Designing an antibody Fv against a NIL domain-containing protein

The target is a NIL domain-containing protein from Actinomycetota.

Target sequence: MTTSQRLFVSFPEALVDRPMVYEIIKRFDVIPSIRRANVEEHSGWTILEISGEAQSIADSIAYLEELGCTVNQMEGDVLQG

Starting design, numbered sequentially along each chain: VH: DVQLQESGPSLVKPSQTLSLTCSVTGDVYIVGFWSWIRKFPGNRLEYMGYVGLSGRTSYNPSLKSRISITRDTSKNQYYLDLNSVTTEDTATYYCANGPLEYWGQGTLVTVSA VL: DIVLTQSPATLSVTPGNSVSLSCRASQSVRRALHWYQQKSHESPRLLIKYASERASGIPSRFRGRGRGTRFRLSINSVETEDFGMYFCQQDNRPNSTFGGGTKLEIK

Here is the predicted structure of the unmutated complex.
């Protein structure tokens, strides 16, 4: 069963050049959509909407956190705003 | 490119701590999990655990409280400590970066009285 | 832990012929299944990542496929440098695990 979560993901300088979005696609069969992003020399953040099976989304979040990202679920589908 | 090199003793006595260092040179911003893997006599590979960029670790449950993987980012070094070794810990030890694309040359550690 | 079962344990082949190696996972690892070659006295060498993507510098005669619990590594027209051990590895879930290996040897 496919579901979707919108996530605020922030990452430190060491992860700026890492293709994390590609990795979660390949590892967990999720479909991420980048809604917004800001990438600076020393840090970055992105808002990802990740679609897939609920467990695959959970595994993607855990993976990003193990890499060193901070991942926060954005409440409600704030797609209107 | 990145190069990894394991270093440490080749012989350790039972009950002692096996301590190994992984030294990384080259493009040290290749990120991922910094892993330790060992190969036993008989060609069996065992994933021992990793340390990530945040300092978070994950260890093989079979090694439980005997293992510690740490890092010193100022030296580009990653460390393995395995406590209370027995002859069954005799193996070739590798450090690697994942997905395990970069491997060190491996170092044979023999545990013998 | 996810158990990876590789078969056959040993595969004898004449150079020029093609072979297929199997890796079966005890539960789904999605596409987080990787293949390695290890020759005597060398470190493992990554061949295939994410089930089907060849690593940099790997010849096209190596081809991976599969998803979930069933994976295969094919080697078309085996060359003399291909003999050695082949391992599969999953890192879909902690703890990462390796298969028991397949020895590819000259017939």
């Amino acid at each position: 069963m496919t579901t979707s979560q919108r996530l605020f993901v922030s990452f430190p300088e060491a992860l700026v050049d890492r293709p994390m979005v590609y990795e979660i696609i390949k590892r967990f069969d999720v479909i991420p959509s980048i809604r917004r992003a800001n990438v600076e020399e020393h840090s970055g953040w992105t808002i990802l909407e990740i679609s897939g099976e609920a467990q695959s989304i959970a595994d993607s979040i855990a993976y990003l956190e193990e890499l060193g990202c901070t991942v926060n679920q954005m409440e409600g589908d704030v797609l209107q705003g | 490119d990145v190069q990894l090199q394991e270093s440490g003793p080749s012989l350790v006595k039972p009950s002692q701590t096996l301590s190994l260092t992984c030294s990384v040179t080259g493009d040290v911003y290749i990120v991922g999990f910094w892993s330790w893997i060992r190969k036993f006599p008989g060609n069996r590979l065992e994933y021992m655990g990793y340390v990530g960029l945040s300092g978070r670790t994950s260890y093989n449950p079979s090694l439980k409280s005997r293992i510690s993987i740490t890092r010193d980012t100022s030296k580009n070094q990653y460390y393995l400590d395995l406590n209370s070794v027995t002859t069954e810990d005799t193996a070739t030890y590798y450090c690697a970066n994942g997905p395990l694309e970069y491997w060190g040359q491996g170092t044979l550690v023999t545990v013998s009285a | 832990d996810i158990v990876l079962t590789q078969s056959p344990a040993t595969l004898s082949v004449t150079p020029g012929n093609s072979v297929s190696l199997s890796c079966r996972a005890s539960q789904s690892v999605r596409r987080a299944l990787h293949w390695y070659q290890q020759k005597s006295h060398e470190s493992p060498r990554l061949l295939i990542k994410y089930a089907s993507e060849r690593a940099s510098g790997i010849p096209s005669r190596f081809r991976g496929r599969g998803r979930g619990t069933r994976f295969r590594l094919s080697i078309n027209s085996v060359e003399t440098e291909d003999f050695g051990m082949y391992f599969c590895q999953q890192d879909n879930r902690p703890n990462s695990t390796f298969g028991g290996g397949t020895k590819l040897e000259i017939k």

All structures and binding outcomes here are computed predictions, and none comes from a measurement.

1. What does heavy-chain L53Y, in CDR-H2, do to the starting design? Predicted affinity is higher, and this becomes the best design so far. The leucine lay against target A14 and L15, whereas the tyrosine rests on L67 and G68 and forms a backbone hydrogen bond with E66. Other contacts shift too: heavy-chain R56 gains a salt bridge to target E66, while heavy-chain Y50 loses its hydrogen bond there. The broad ring may seat the loop better at the end of this target helix.

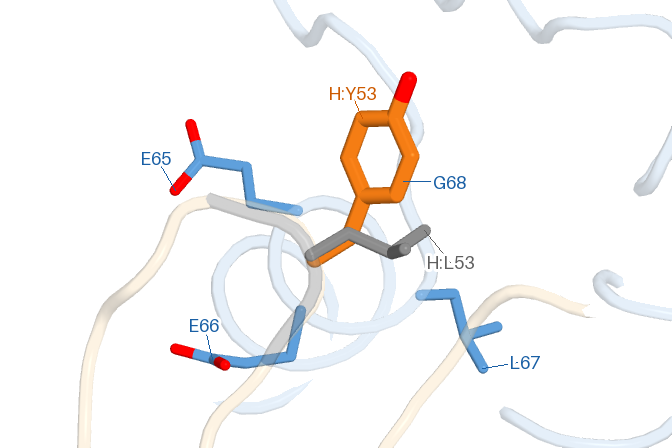
Heavy-chain L53Y by target E65, E66, L67 and G68, with the old binder laid onto the new pose, the old side chain gray, the new one orange and target residues blue. Dashes in these pictures mark polar contacts in a single prediction; the description keeps to bonds found in a majority of the models.

2. How does heavy-chain R56P, in the same loop, compare? The calculation disfavors it, so the arginine stays. R56 formed salt bridges with target E65 and E66, while proline merely rests against E66. The likely cost is that proline offers these carboxylates no polar partner, and it may also constrain the loop.

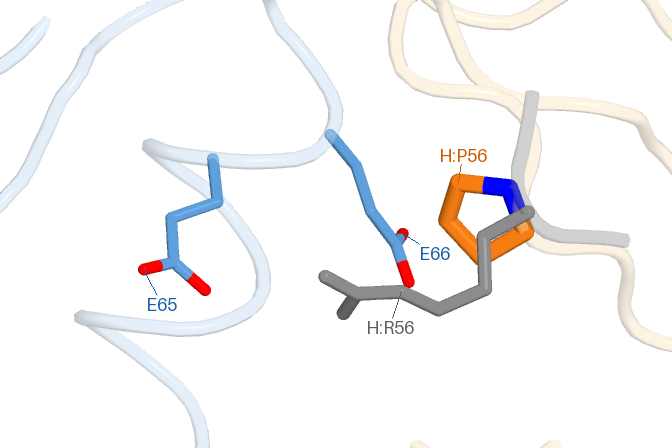
Heavy-chain R56P with target E65 and E66.

3. What happens when heavy-chain G52A and R56S are combined with light-chain E53D? The calculation favors the combination, and all three are carried forward. Heavy-chain A52 packs against target E66, which glycine only grazed. S56 replaces the arginine's salt bridges with a hydrogen bond to E66, and heavy-chain Y50 regains its own. In CDR-L2, D53 keeps the hydrogen bond to target Y22 and adds a salt bridge to K26. No single substitution can take the credit, but heavy-chain position 56 evidently can do without a positive charge in this setting.

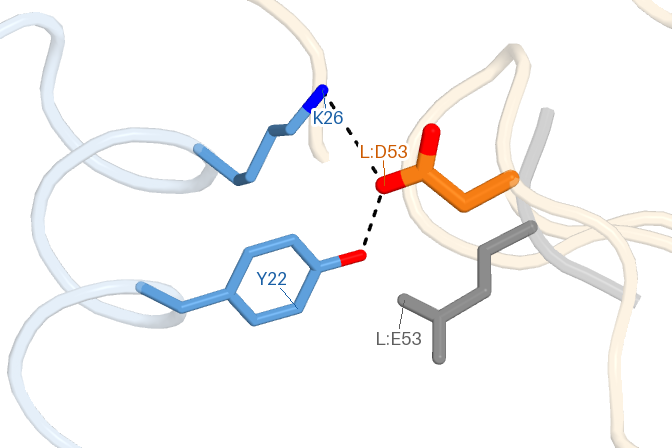
Light-chain E53D with target Y22 and K26.

4. What about heavy-chain V31A and P99L together with light-chain N92Y? Predicted affinity is about the same, and none is kept. In CDR-H1, A31 still touches target A14 and L15, but the backbone hydrogen bond to R18 is gone. The other two positions had no lasting contact before; now heavy-chain L99 brushes target R18 and E23, and light-chain Y92 lies against F28. Gains and losses may cancel.

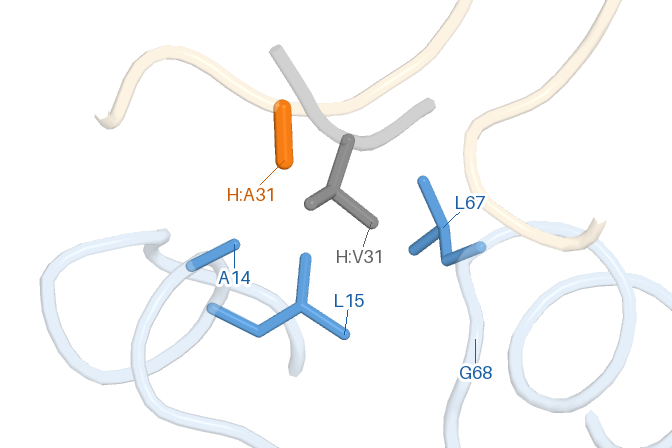
Heavy-chain V31A with target A14, L15, L67 and G68.

5. Does heavy-chain T57S, in CDR-H2, make a difference? The calculation is indifferent, and threonine remains. Neither side chain holds a contact with the target, so removing a methyl group here probably has little to act on.

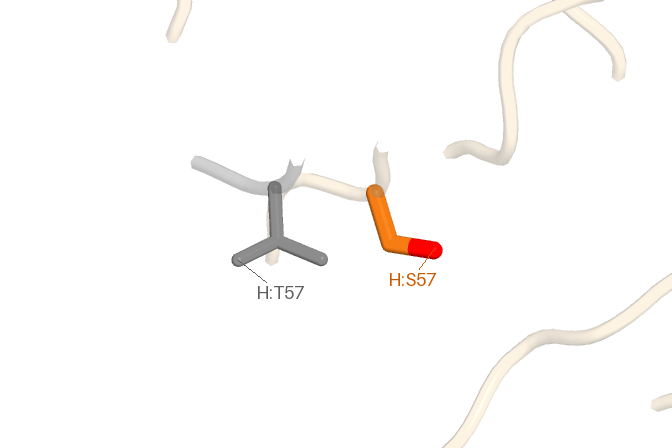
Heavy-chain T57S, with no target residue near enough to draw.

6. How does heavy-chain P99L, in CDR-H3, fare alone? Predicted affinity is lower, so it is set aside. Proline made no lasting contact, and leucine only skims target R18, E23 and R27. The contacts do not explain the decline, though proline's rigid ring may help shape this short loop. If so, the accompanying substitutions in design 4 may have masked the cost.

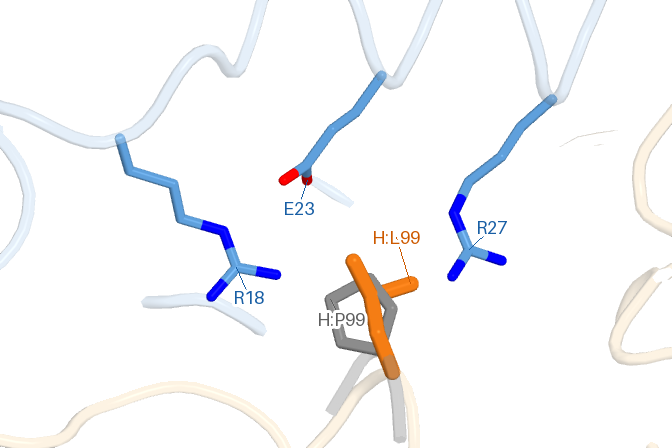
Heavy-chain P99L with target R18, E23 and R27.

7. What comes of light-chain P94R, in CDR-L3? Predicted affinity hardly moves, and the proline is retained. The arginine reaches target E66 and forms a salt bridge where proline had no regular contact. However, neighboring light-chain R93 loses its own bridge to E66, so one arginine seems simply to replace the other.

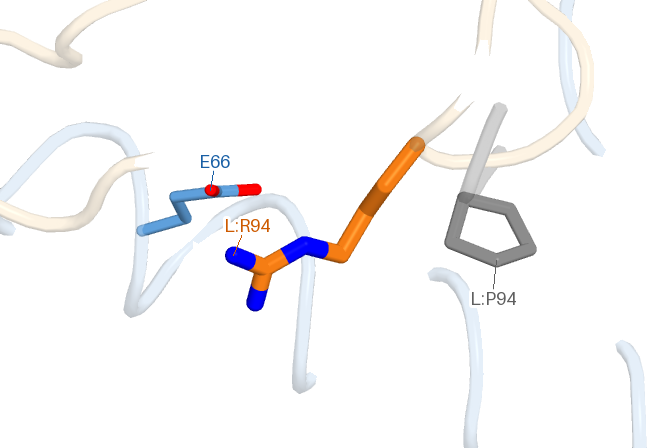
Light-chain P94R with target E66.

8. What follows from light-chain D53Q? The calculation strongly disfavors it, and D53 stays. Aspartate linked target Y22 and K26 through a hydrogen bond and a salt bridge. With glutamine, the complex cannot be placed reliably, so its contacts are unknown. Glutamine resembles the earlier glutamate in size but is neutral, which suggests that negative charge matters beside K26.

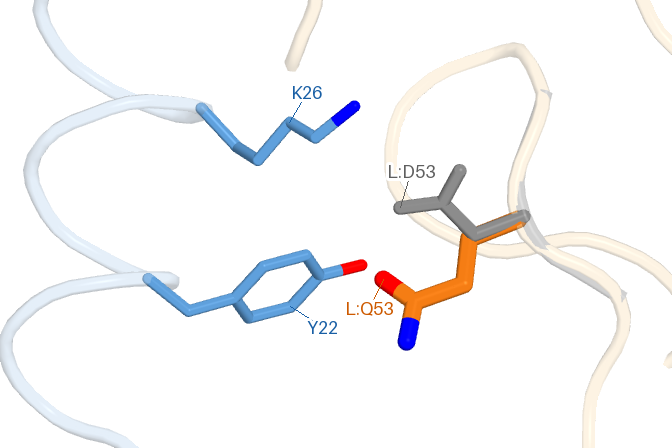
Light-chain D53Q with target Y22 and K26, the variant laid onto the earlier design's pose.

9. What is the effect of light-chain Y50F, in CDR-L2? Predicted affinity is essentially unchanged, and tyrosine is kept. Phenylalanine gives up the hydrogen bond to target R27 but still lies against Y22, K26 and R27. The ring's packing therefore appears to matter more than its hydroxyl.

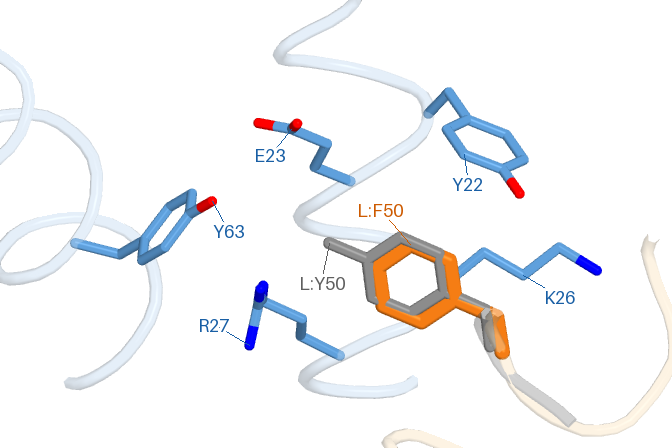
Light-chain Y50F with target Y22, E23, K26, R27 and Y63.

10. How do heavy-chain Y29H and A52S perform alongside light-chain R31K? This design is disfavored by the calculation and dropped. In CDR-H1, histidine loses the tyrosine's hydrogen bond to target E13 and its packing on A14. Heavy-chain S52 only grazes target E66, and S56 loses its hydrogen bond there. In CDR-L1, K31 leaves a positive charge near target K26, as arginine did, without packing against it. Any of these losses could contribute.

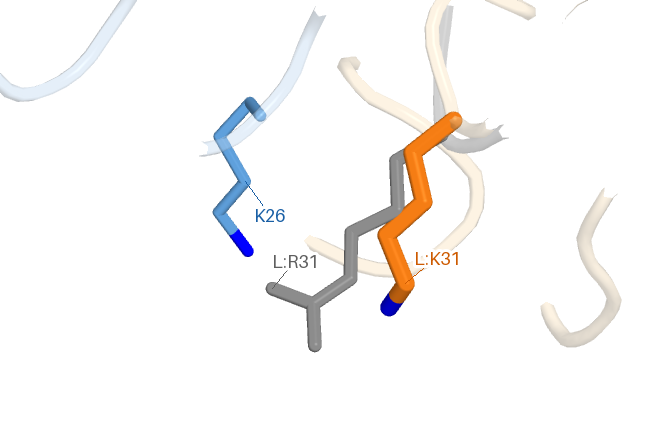
Light-chain R31K with target K26.

11. What if heavy-chain Y50R and P99Q are joined by light-chain D91W? Predicted affinity is far lower, and all three are rejected. No trustworthy binding arrangement emerges. Previously, heavy-chain Y50 in CDR-H2 packed against and hydrogen-bonded to target E66, light-chain D91 in CDR-L3 held target R27 by a salt bridge and a backbone hydrogen bond, and heavy-chain P99 had no lasting contact. Disturbing both attachment points could explain the result, but the blame cannot be divided.

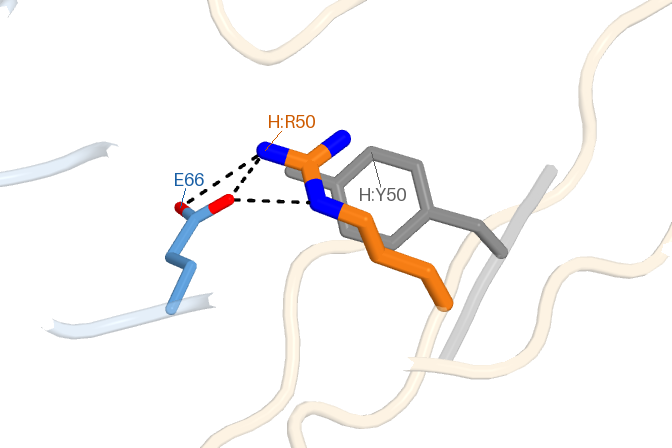
Heavy-chain Y50R with target E66.

12. Where do heavy-chain F33W and S54R with light-chain D53N lead? They are heavily disfavored by the calculation and go no further. Again the position of the binder is too uncertain to read contacts. Heavy-chain F33, in CDR-H1, had nestled against target Y63, E66 and L67, and S54 against E66, so larger side chains might crowd that helix. D53N also removes the charge beside target K26, which, judging by design 8, might be enough alone.

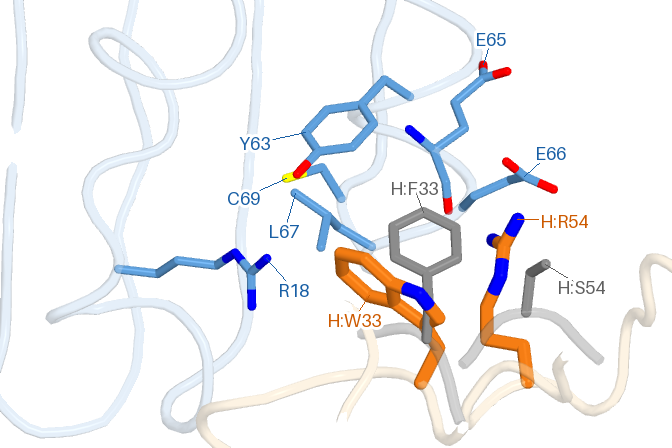
Heavy-chain F33W and S54R with target R18, Y63, E65, E66, L67 and C69, the variant laid onto the earlier design's pose.

13. What does light-chain A32V, in CDR-L1, bring? Predicted affinity is higher, making this the best design so far. Alanine scarcely reached target K26, whereas valine packs against R27. Its two extra methyl groups plausibly fill space along the arginine's hydrocarbon stem, outweighing the loss of a hydrogen bond between light-chain R30 and target S56.

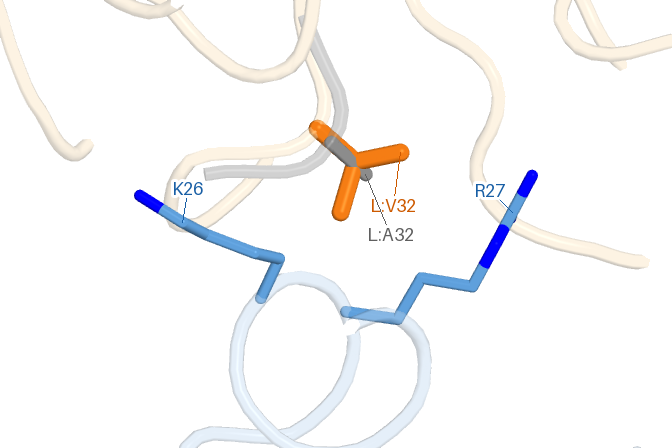
Light-chain A32V with target K26 and R27.

14. With that valine in place, how does heavy-chain P99L behave? Once more the calculation disfavors it, and proline stays. Leucine makes only a glancing contact with target R27, where proline had none that persisted. The repeated result fits a role for proline in loop shape, although the contacts do not establish one.

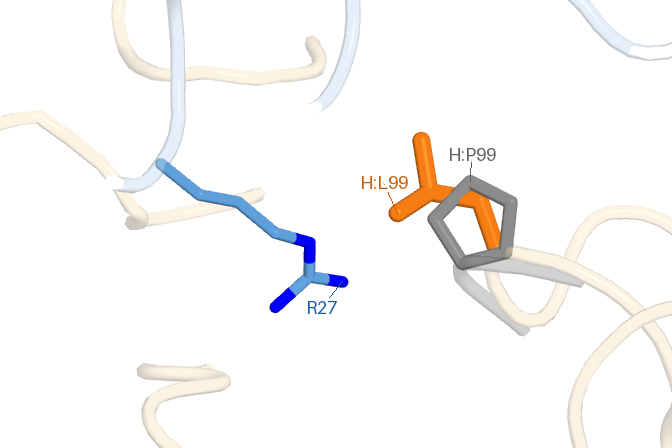
Heavy-chain P99L with target R27.

15. What results from light-chain D91T? Predicted affinity is much lower, so the aspartate is retained. Threonine keeps the backbone hydrogen bond to target R27 but trades the salt bridge for an ordinary hydrogen bond. Light-chain Y50 also loses its hydrogen bond to R27, and light-chain R93 lets go of target Y63 and E66. The charge pair probably anchors these surrounding contacts in a way that a neutral hydroxyl cannot.

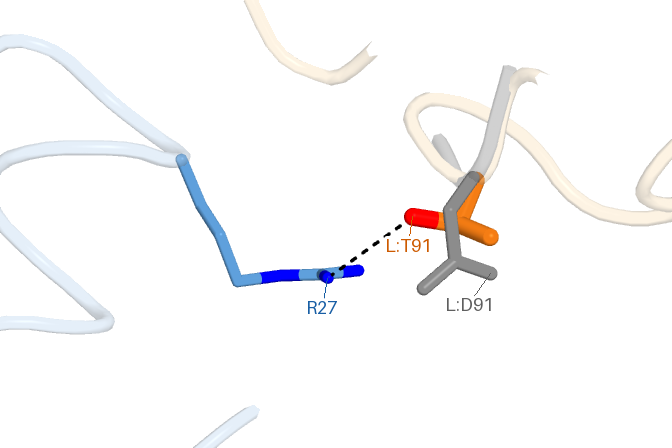
Light-chain D91T with target R27.

The best overall is design 13, which carries heavy-chain G52A, L53Y and R56S and light-chain A32V and E53D. The calculation strongly favors it over the start, with moderate confidence in the modelled interface.

Final design: VH: DVQLQESGPSLVKPSQTLSLTCSVTGDVYIVGFWSWIRKFPGNRLEYMGYVAYSGSTSYNPSLKSRISITRDTSKNQYYLDLNSVTTEDTATYYCANGPLEYWGQGTLVTVSA VL: DIVLTQSPATLSVTPGNSVSLSCRASQSVRRVLHWYQQKSHESPRLLIKYASDRASGIPSRFRGRGRGTRFRLSINSVETEDFGMYFCQQDNRPNSTFGGGTKLEIK

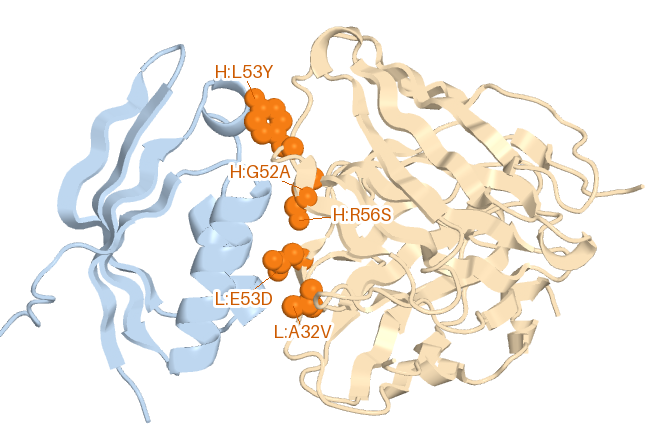
The whole final complex, with the target pale blue, the binder pale orange and side chains that differ from the start as orange spheres.

The predictions favor a binder that grips two helical patches of this target. At target Y22, K26 and R27, they favor negative charge supported by packing: aspartates at light-chain 53 and 91, an aromatic ring at light-chain 50 and valine at light-chain 32. Around target Y63, E66, L67 and G68, they favor tyrosine at heavy-chain 53. The best design also has aromatic rings at heavy-chain 33 and 50 and small residues at 52, 54 and 56, though their separate contributions are less certain.

The predictions argue most clearly against neutralizing either light-chain aspartate. They also disfavor proline at heavy-chain 56 and leucine in place of heavy-chain P99, and they show no benefit from a second light-chain arginine aimed at target E66.